Changing a minibinder against a Carboxylicivirga lipocalin family protein

The target is a lipocalin family protein from Carboxylicivirga, or possibly one domain of it: MKFRFLLSTLFIVAVLFSSCDKDDDGISVSKDELIGKWALVSATYTVNGVTESETDLNETITFNEDDTYSMSYDGFLEEEGQYSISGNKLTLTIGEGDEMEQGVMTITHFSDNSFTISASESEEFMGETFSVSFTSEYERVID

The starting minibinder is: RRRIFPFYSKRFKRAVVKILRRLVKENADEEEAPFFNSLIEELKKADEEDFMFILALIWFLIKKIRERKQ

Computed backbone of the complex, before any changes:
Amino acid sequence: MKFRFLLSTLFIVAVLFSSCDKDDDGISVSKDELIGKWALVSATYTVNGVTESETDLNETITFNEDDTYSMSYDGFLEEEGQYSISGNKLTLTIGEGDEMEQGVMTITHFSDNSFTISASESEEFMGETFSVSFTSEYERVID
Amino acid sequence: RRRIFPFYSKRFKRAVVKILRRLVKENADEEEAPFFNSLIEELKKADEEDFMFILALIWFLIKKIRERKQ
Repeated sequence: MKFRFLLSTLFIVAVLFSSCDKDDDGISVSKDELIGKWALVSATYTVNGVTESETDLNETITFNEDDTYSMSYDGFLEEEGQYSISGNKLTLTIGEGDEMEQGVMTITHFSDNSFTISASESEEFMGETFSVSFTSEYERVID
Repeated sequence: RRRIFPFYSKRFKRAVVKILRRLVKENADEEEAPFFNSLIEELKKADEEDFMFILALIWFLIKKIRERKQ
């Protein structure tokens, strides 16, 4: 009985030490770090575990000081809206009133010249879970 | 309900269609393929409410074909 208590105590202590060496948040990004123009360099989409890579990567996104963003494709403005950043969460908002739409994405990697975002959605269908996700990588555009 | 945004409409739909066309080619025979290709065309027309439902339906039906051929 004493050996079982000692072994269990050692195991619990070891587990606690192992779980204390990593932050769950990991990444926190400020608005100042995000401001600028970024080019898409990788985009992947996963549908229930099946992955497809986008080959048409001619997209840029620009984050402005006034909390607005814009997205261009092949040099043509395609989308405009507002953004906010809190921790590792990037929120984009398009439209007004009843037509307003908002998306939340997670920043999974951030450095001076690159970042990665991802998001996922799931549904239940005929008793099974159905999921989709994306991951997009951007590199800063140096003018 | 959360959405995959801002990339939802264009890049996402294109990638999904590519995945589904590959799965149809790999799993459906000549008699089944026109049915699935018709569903994929309906998926491309769908609005946001219907898109996820139709996508899940196509996936489920392809899965059932794969199970019968196993």

All structures and changes in binding described here are computed predictions, not measurements.

Mutant 1. We begin with K10R, R11K, E48Q and L57F, and predicted binding stays about the same. In the binder's first helix, Arg10 keeps the salt bridge to the target's Glu78. Lys11 still pairs with the target's Glu59, but lacks the hydrogen bonds that arginine makes to Tyr45 and Ser136. In the third helix, Gln48 removes a negative charge near the target's Glu101, and Phe57 meets the target's Phe125 as leucine does. Gains and losses may cancel, and the starting design remains our baseline.

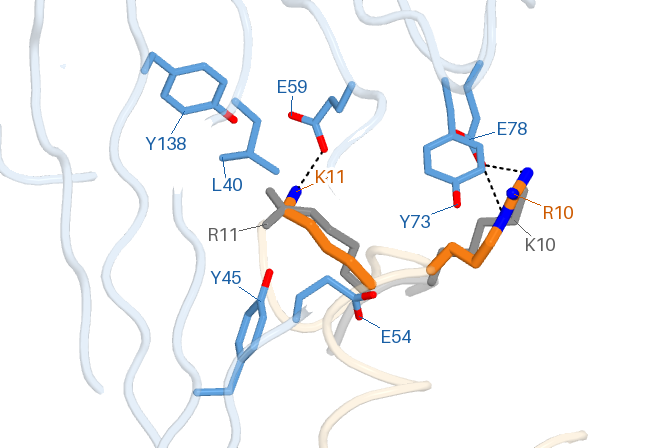
R11K and K10R near the target's Tyr45, Glu59 and Glu78, with old side chains in gray, new ones in orange and target residues in blue. Here and below, any dashes link polar atoms that lie close in one sampled model; the text follows the consensus of the predictions, so the two can differ.

Mutant 2. With R3K, P6G, F7P and W59F, the modelled interface improves. The binder shifts, rearranging the contacts of its opening loop. Lys3 keeps the salt bridge to the target's Glu101, Gly6 gives up proline's packing, and Pro7 settles against the target's Tyr69, Leu92 and Ile94. The binder's Tyr8 now covers the target's Met71 and Met105, previously met by Phe7, and reaches Ile117. Phe59 keeps tryptophan's partners. The new fit on this hydrophobic patch may explain the gain, though no single change can be credited. This becomes the baseline.

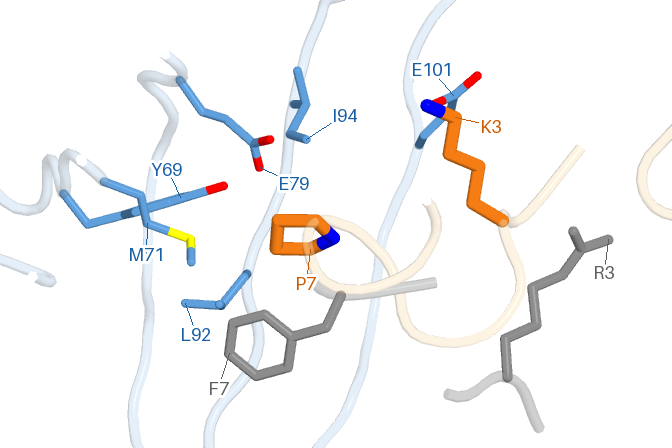
F7P and R3K near the target's Tyr69, Leu92, Ile94 and Glu101, with the old binder laid onto the new pose.

Mutant 3. L55Q, in the third helix, is predicted to bind more weakly. Leucine rests against the target's Val47 and Phe130, whereas glutamine trades that packing for a hydrogen bond to the target's Asn48. A polar amide seems a poor substitute against these greasy side chains, so we keep Leu55.

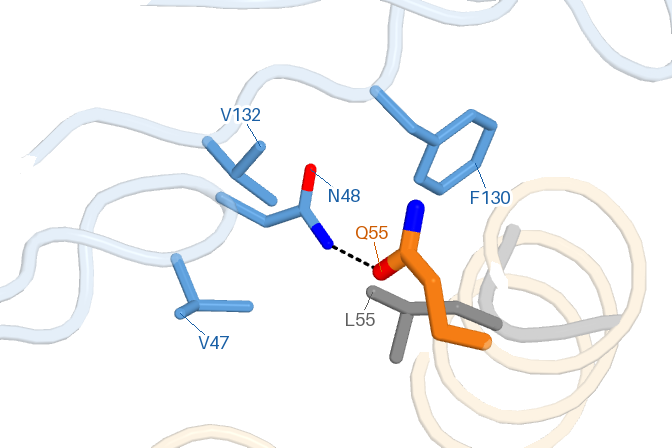
L55Q beside the target's Val47, Asn48 and Phe130, with the old binder laid onto the new pose.

Mutant 4. Next come P7L, L55R, L57Y and F59L, and the modelled interface deteriorates. The binder moves, and Leu7 leaves the target's Leu92 and Ile94 for Glu59, Met71 and Glu78. Arg55 gains a salt bridge to the target's Glu121 but abandons Val47 and Phe130. Tyr57 stays on the target's Phe125, while Leu59 loses Val50. Lost hydrophobic packing is a plausible cause, and none of these changes is kept.

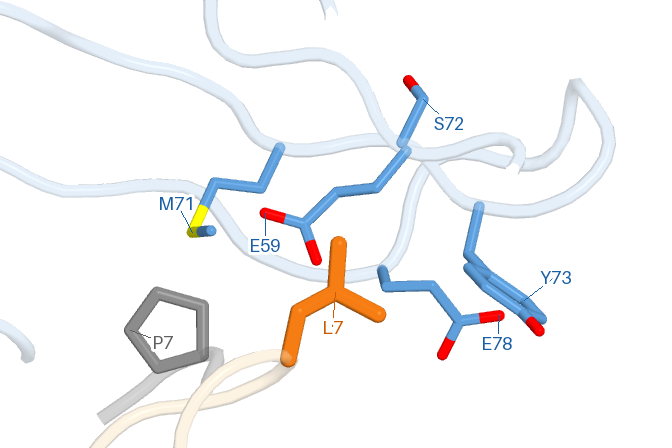
P7L near the target's Glu59, Met71 and Glu78, with the old binder laid onto the new pose.

Mutant 5. The pair R2E and A56M gives weaker predicted binding. Binder position 2 only grazes the target with either side chain, though glutamate brings a negative charge toward the target's Glu101. Met56 keeps alanine's contacts with the target's Phe125 and Phe130 and adds Glu123, but the binder's Phe5 comes away from the strand running from Ala119 to Glu121. Either charge or added bulk could be responsible. The baseline stands.

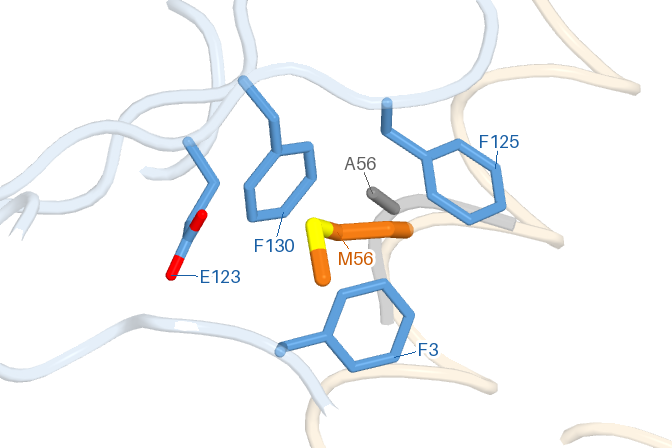
A56M among the target's Glu123, Phe125 and Phe130.

Mutant 6. F59L alone leaves predicted binding essentially unchanged. The smaller leucine lets go of the target's Asn48 and Val50 but holds on to Val47 and Phe130. An aromatic ring therefore appears optional at this spot in the third helix. With nothing gained, Phe59 stays.

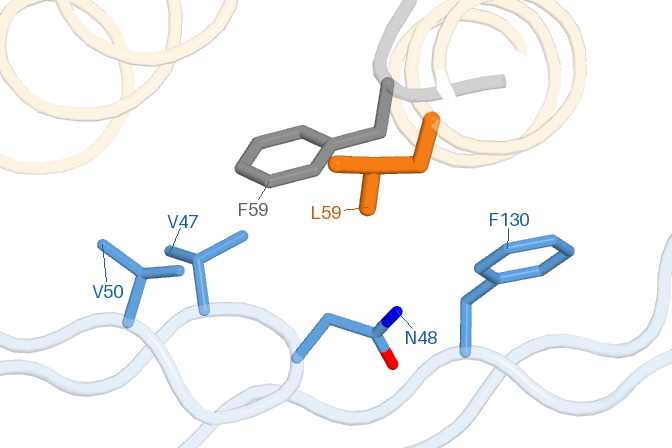
F59L beside the target's Val47, Asn48, Val50 and Phe130.

Mutant 7. When we combine L55Y and F60W, the modelled interface deteriorates sharply. Tyr55 keeps leucine's partners, reaches the target's Val132 and hydrogen-bonds to the backbone of Ser131. Trp60 adds the target's Phe130 to its contacts with Phe125 and Met126. Elsewhere, however, the binder's Phe12 loses the target's Tyr45, and its Met52 loses Phe130. The larger rings may disturb the seating of both helices, and we keep neither.

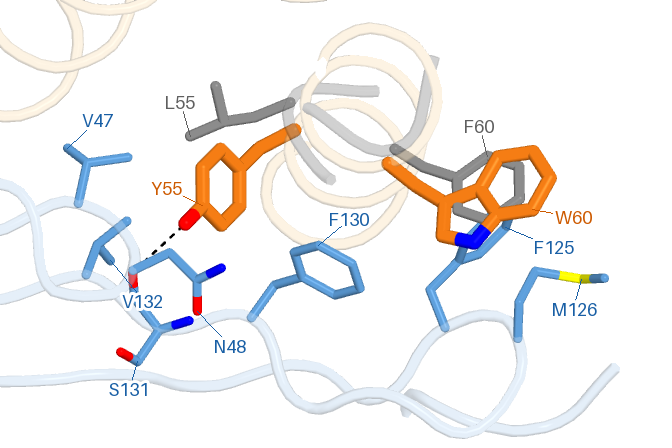
L55Y and F60W near the target's Val47, Phe125, Phe130 and Ser131.

Mutant 8. F35I makes no appreciable difference to predicted binding. This position lies in the binder's second helix, where neither phenylalanine nor isoleucine has a lasting contact with the target. The baseline is unchanged.

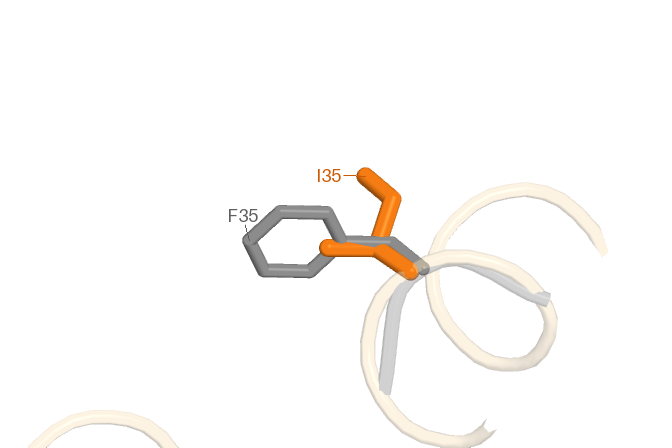
F35I, with the old binder laid onto the new pose and no target residue close enough to draw.

Mutant 9. With K18R and F53L, the modelled interface is about as good as before. In the first helix, Arg18 keeps lysine's salt bridge to the target's Glu54 and adds one to Glu52. In the third, Leu53 stays against the target's Phe125 and also touches its Phe3. These swaps preserve charge and hydrophobicity, which may be why they matter little. Neither goes forward.

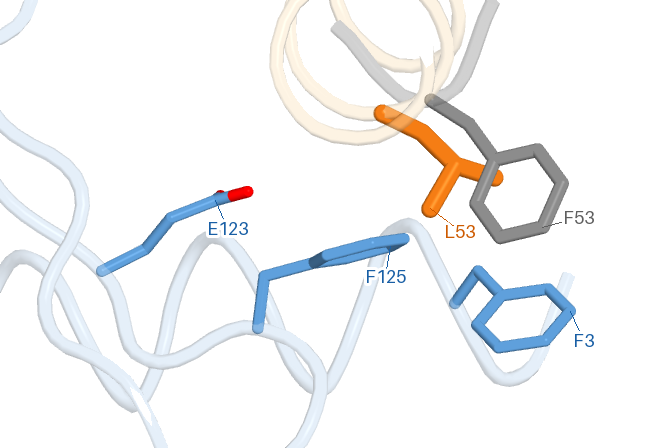
F53L near the target's Phe3, Glu123 and Phe125.

Mutant 10. Now take Y8F and F59Y, which together are predicted to bind more tightly. Without its hydroxyl, the binder's residue 8 loses a hydrogen bond to the target's Tyr138, but it keeps Met71, Met105, Ile117 and Phe134 and gains Leu92. Tyr59 stays on the target's Asn48 and Phe130 while leaving Val47 and Val50. A plain ring may better suit the hydrophobic patch around position 8, although neither change is tested alone. Both enter the baseline.

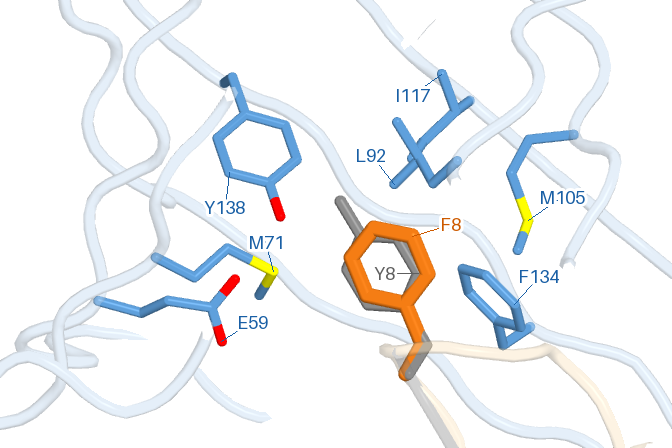
Y8F among the target's Met71, Leu92, Met105, Ile117, Phe134 and Tyr138.

Mutant 11. For R11M, predicted binding is much weaker. The baseline's Arg11 forms a salt bridge with the target's Glu59 and hydrogen bonds with Tyr45, Ser136 and Tyr138. Methionine is long and flexible too, but offers neither the charge nor the hydrogen-bond donors. The mutant has no reliable modelled position on the target, so we cannot describe its contacts. This single change suggests that Arg11 is a polar anchor, and it stays.

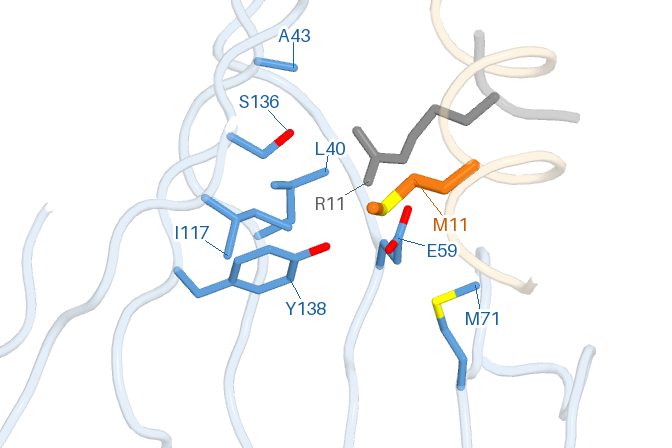
R11M near the target's Glu59, Ser136 and Tyr138.

Mutant 12. F8R with R11I is predicted to bind far more weakly. Again the binder cannot be placed with any certainty. Arginine replaces the ring that covers the target's Met71, Met105 and Phe134 with a charged group, while isoleucine cannot pair with the target's Glu59. Losing Arg11 might be enough by itself, so we learn little about position 8. Both changes are dropped.

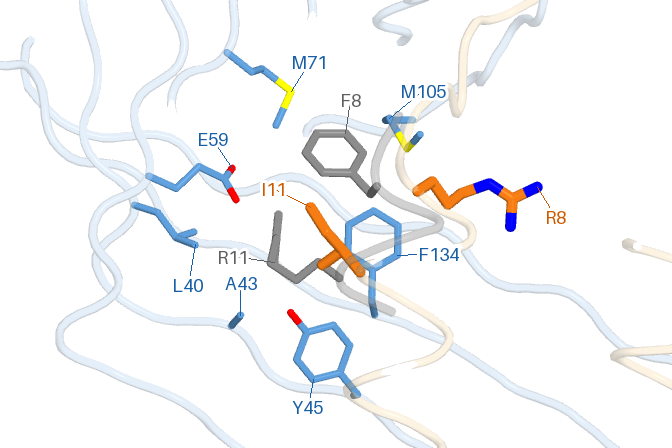
R11I and F8R near the target's Tyr45, Glu59, Met71 and Met105, with the mutant laid onto the earlier design's pose.

Mutant 13. The modelled interface deteriorates markedly with A15E and R22M, both in the first helix. Glu15 touches the target's Tyr45 as alanine does, but puts a negative charge near Glu52 and Glu54. Met22 merely brushes the target's Val50, giving up arginine's salt bridge to Glu52 and hydrogen bond to the Thr51 backbone. Both changes probably make the helix a poorer match for this acidic stretch, and the baseline holds.

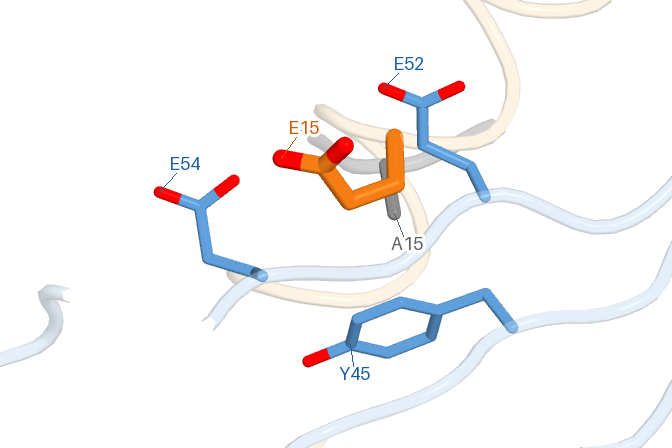
A15E beside the target's Tyr45, Glu52 and Glu54.

Mutant 14. V16A, also in the first helix, is predicted to bind more tightly. Valine and alanine each make only glancing contact with the target's Val47. The binder's Phe12 now packs against that valine, while its Lys63 loses a salt bridge to the target's Glu128. The smaller side chain may let Phe12 settle in, and alanine generally favors helices, but the contacts offer only a partial explanation. We carry Ala16 into the baseline.

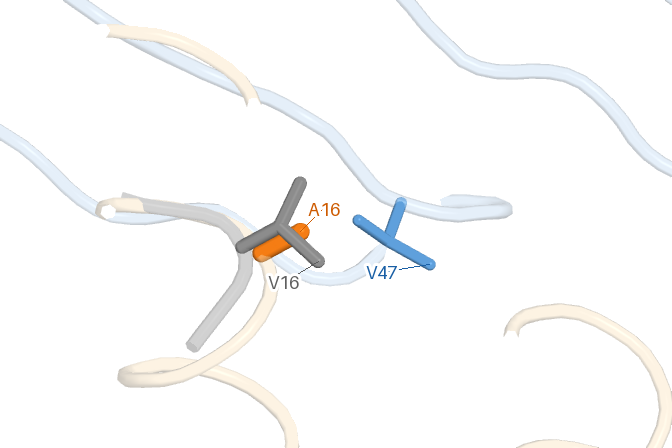
V16A next to the target's Val47.

Mutant 15. We return to L57F, this time alone, and predicted binding hardly moves. Leucine and phenylalanine both lie against the target's Phe125, and the ring finds no new partner. Either hydrophobic side chain seems adequate, so Leu57 remains.

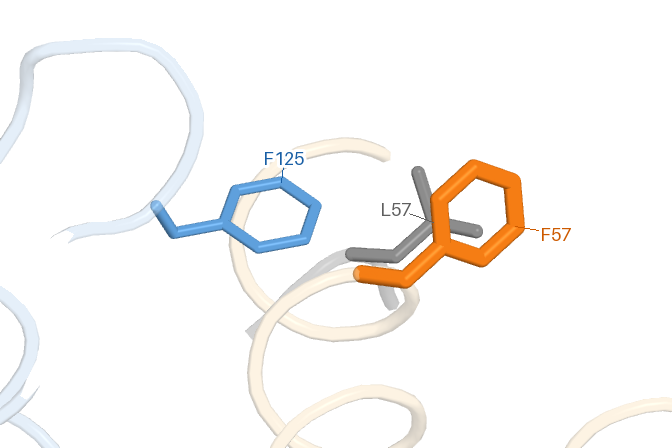
L57F next to the target's Phe125.

Mutant 16. Together, F8W, F12I, M52L and F53M make the modelled interface deteriorate severely. Trp8 hydrogen-bonds to the target's Tyr138 but loses Met71. Ile12 keeps the target's Tyr45 and gains Phe134, but no longer reaches Val47 or Val132. In the third helix, Leu52 and Met53 only skim the target, where their predecessors pack around Phe130 and Phe125. Every change remains hydrophobic, which suggests that shape matters too. None is retained.

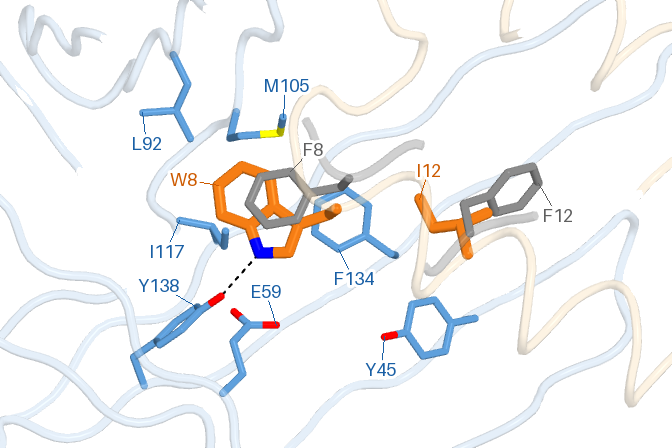
F8W and F12I near the target's Tyr45, Met105, Phe134 and Tyr138.

Mutant 17. G6K, R11W, F12P and F60M yield much weaker predicted binding. The binder shifts, and Lys6, unlike glycine, forms a salt bridge with the target's Glu101. Trp11 lies on the target's Tyr45 without arginine's polar bonds. Pro12 loses the target's Val47 and Val132 and may distort the first helix, while Met60 leaves Phe125 and Phe130. With several likely causes, we cannot single one out. The baseline stays.

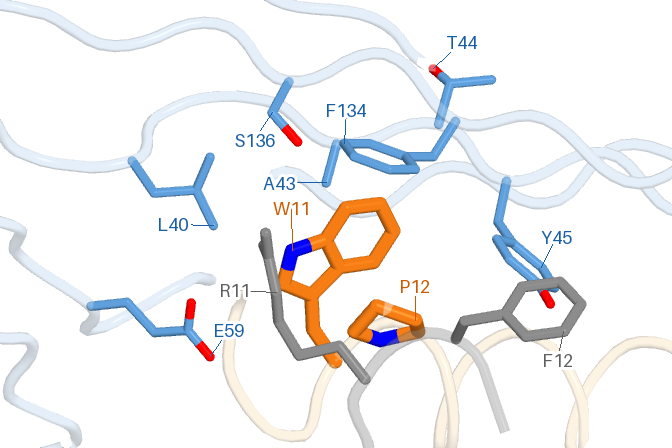
R11W and F12P near the target's Ala43, Tyr45 and Glu59, with Phe134 and Ser136 also drawn.

The best design overall is mutant 14, which differs from the start by R3K, P6G, F7P, Y8F, V16A and W59Y. Its interface is modelled with confidence, and it is predicted to bind much more tightly than the starting design.

Its sequence is: RRKIFGPFSKRFKRAAVKILRRLVKENADEEEAPFFNSLIEELKKADEEDFMFILALIYFLIKKIRERKQ

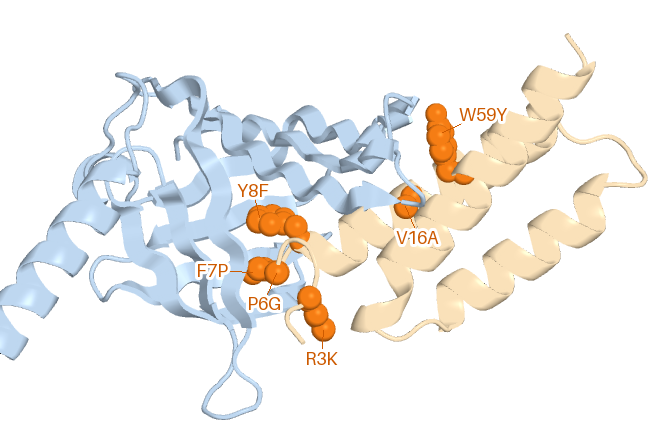
The final complex, with the target in pale blue, the binder in pale orange and side chains that differ from the start as orange spheres.

So what does this target want? The predictions favor a positive charge at binder position 11, facing the target's Glu59. Arginine adds hydrogen bonds to the target's Tyr45 and Ser136, lysine appears tolerated, and every mutant with an uncharged residue here fares far worse. Alongside it, they favor hydrophobic packing: the binder's Phe5 along the target's strands near Ala119 and Phe134, Pro7 on Leu92 and Ile94, Phe8 on the Met71 and Met105 patch, and Phe12 on Tyr45, Val47 and Val132. Further along the first helix, they favor small residues at 15 and 16, and Arg22 facing the target's Glu52.

In the third helix, the predictions favor Met52, Leu55, Ala56 and Phe60 around the target's Phe125 and Phe130, with more freedom among hydrophobic side chains at 53, 57 and 59. They argue against polar or bulky replacements for Leu55 and against negative charge near the target's glutamates, although much of this evidence comes from combined changes. Above all, they discourage trading well-fitted hydrophobic packing for an extra hydrogen bond or salt bridge.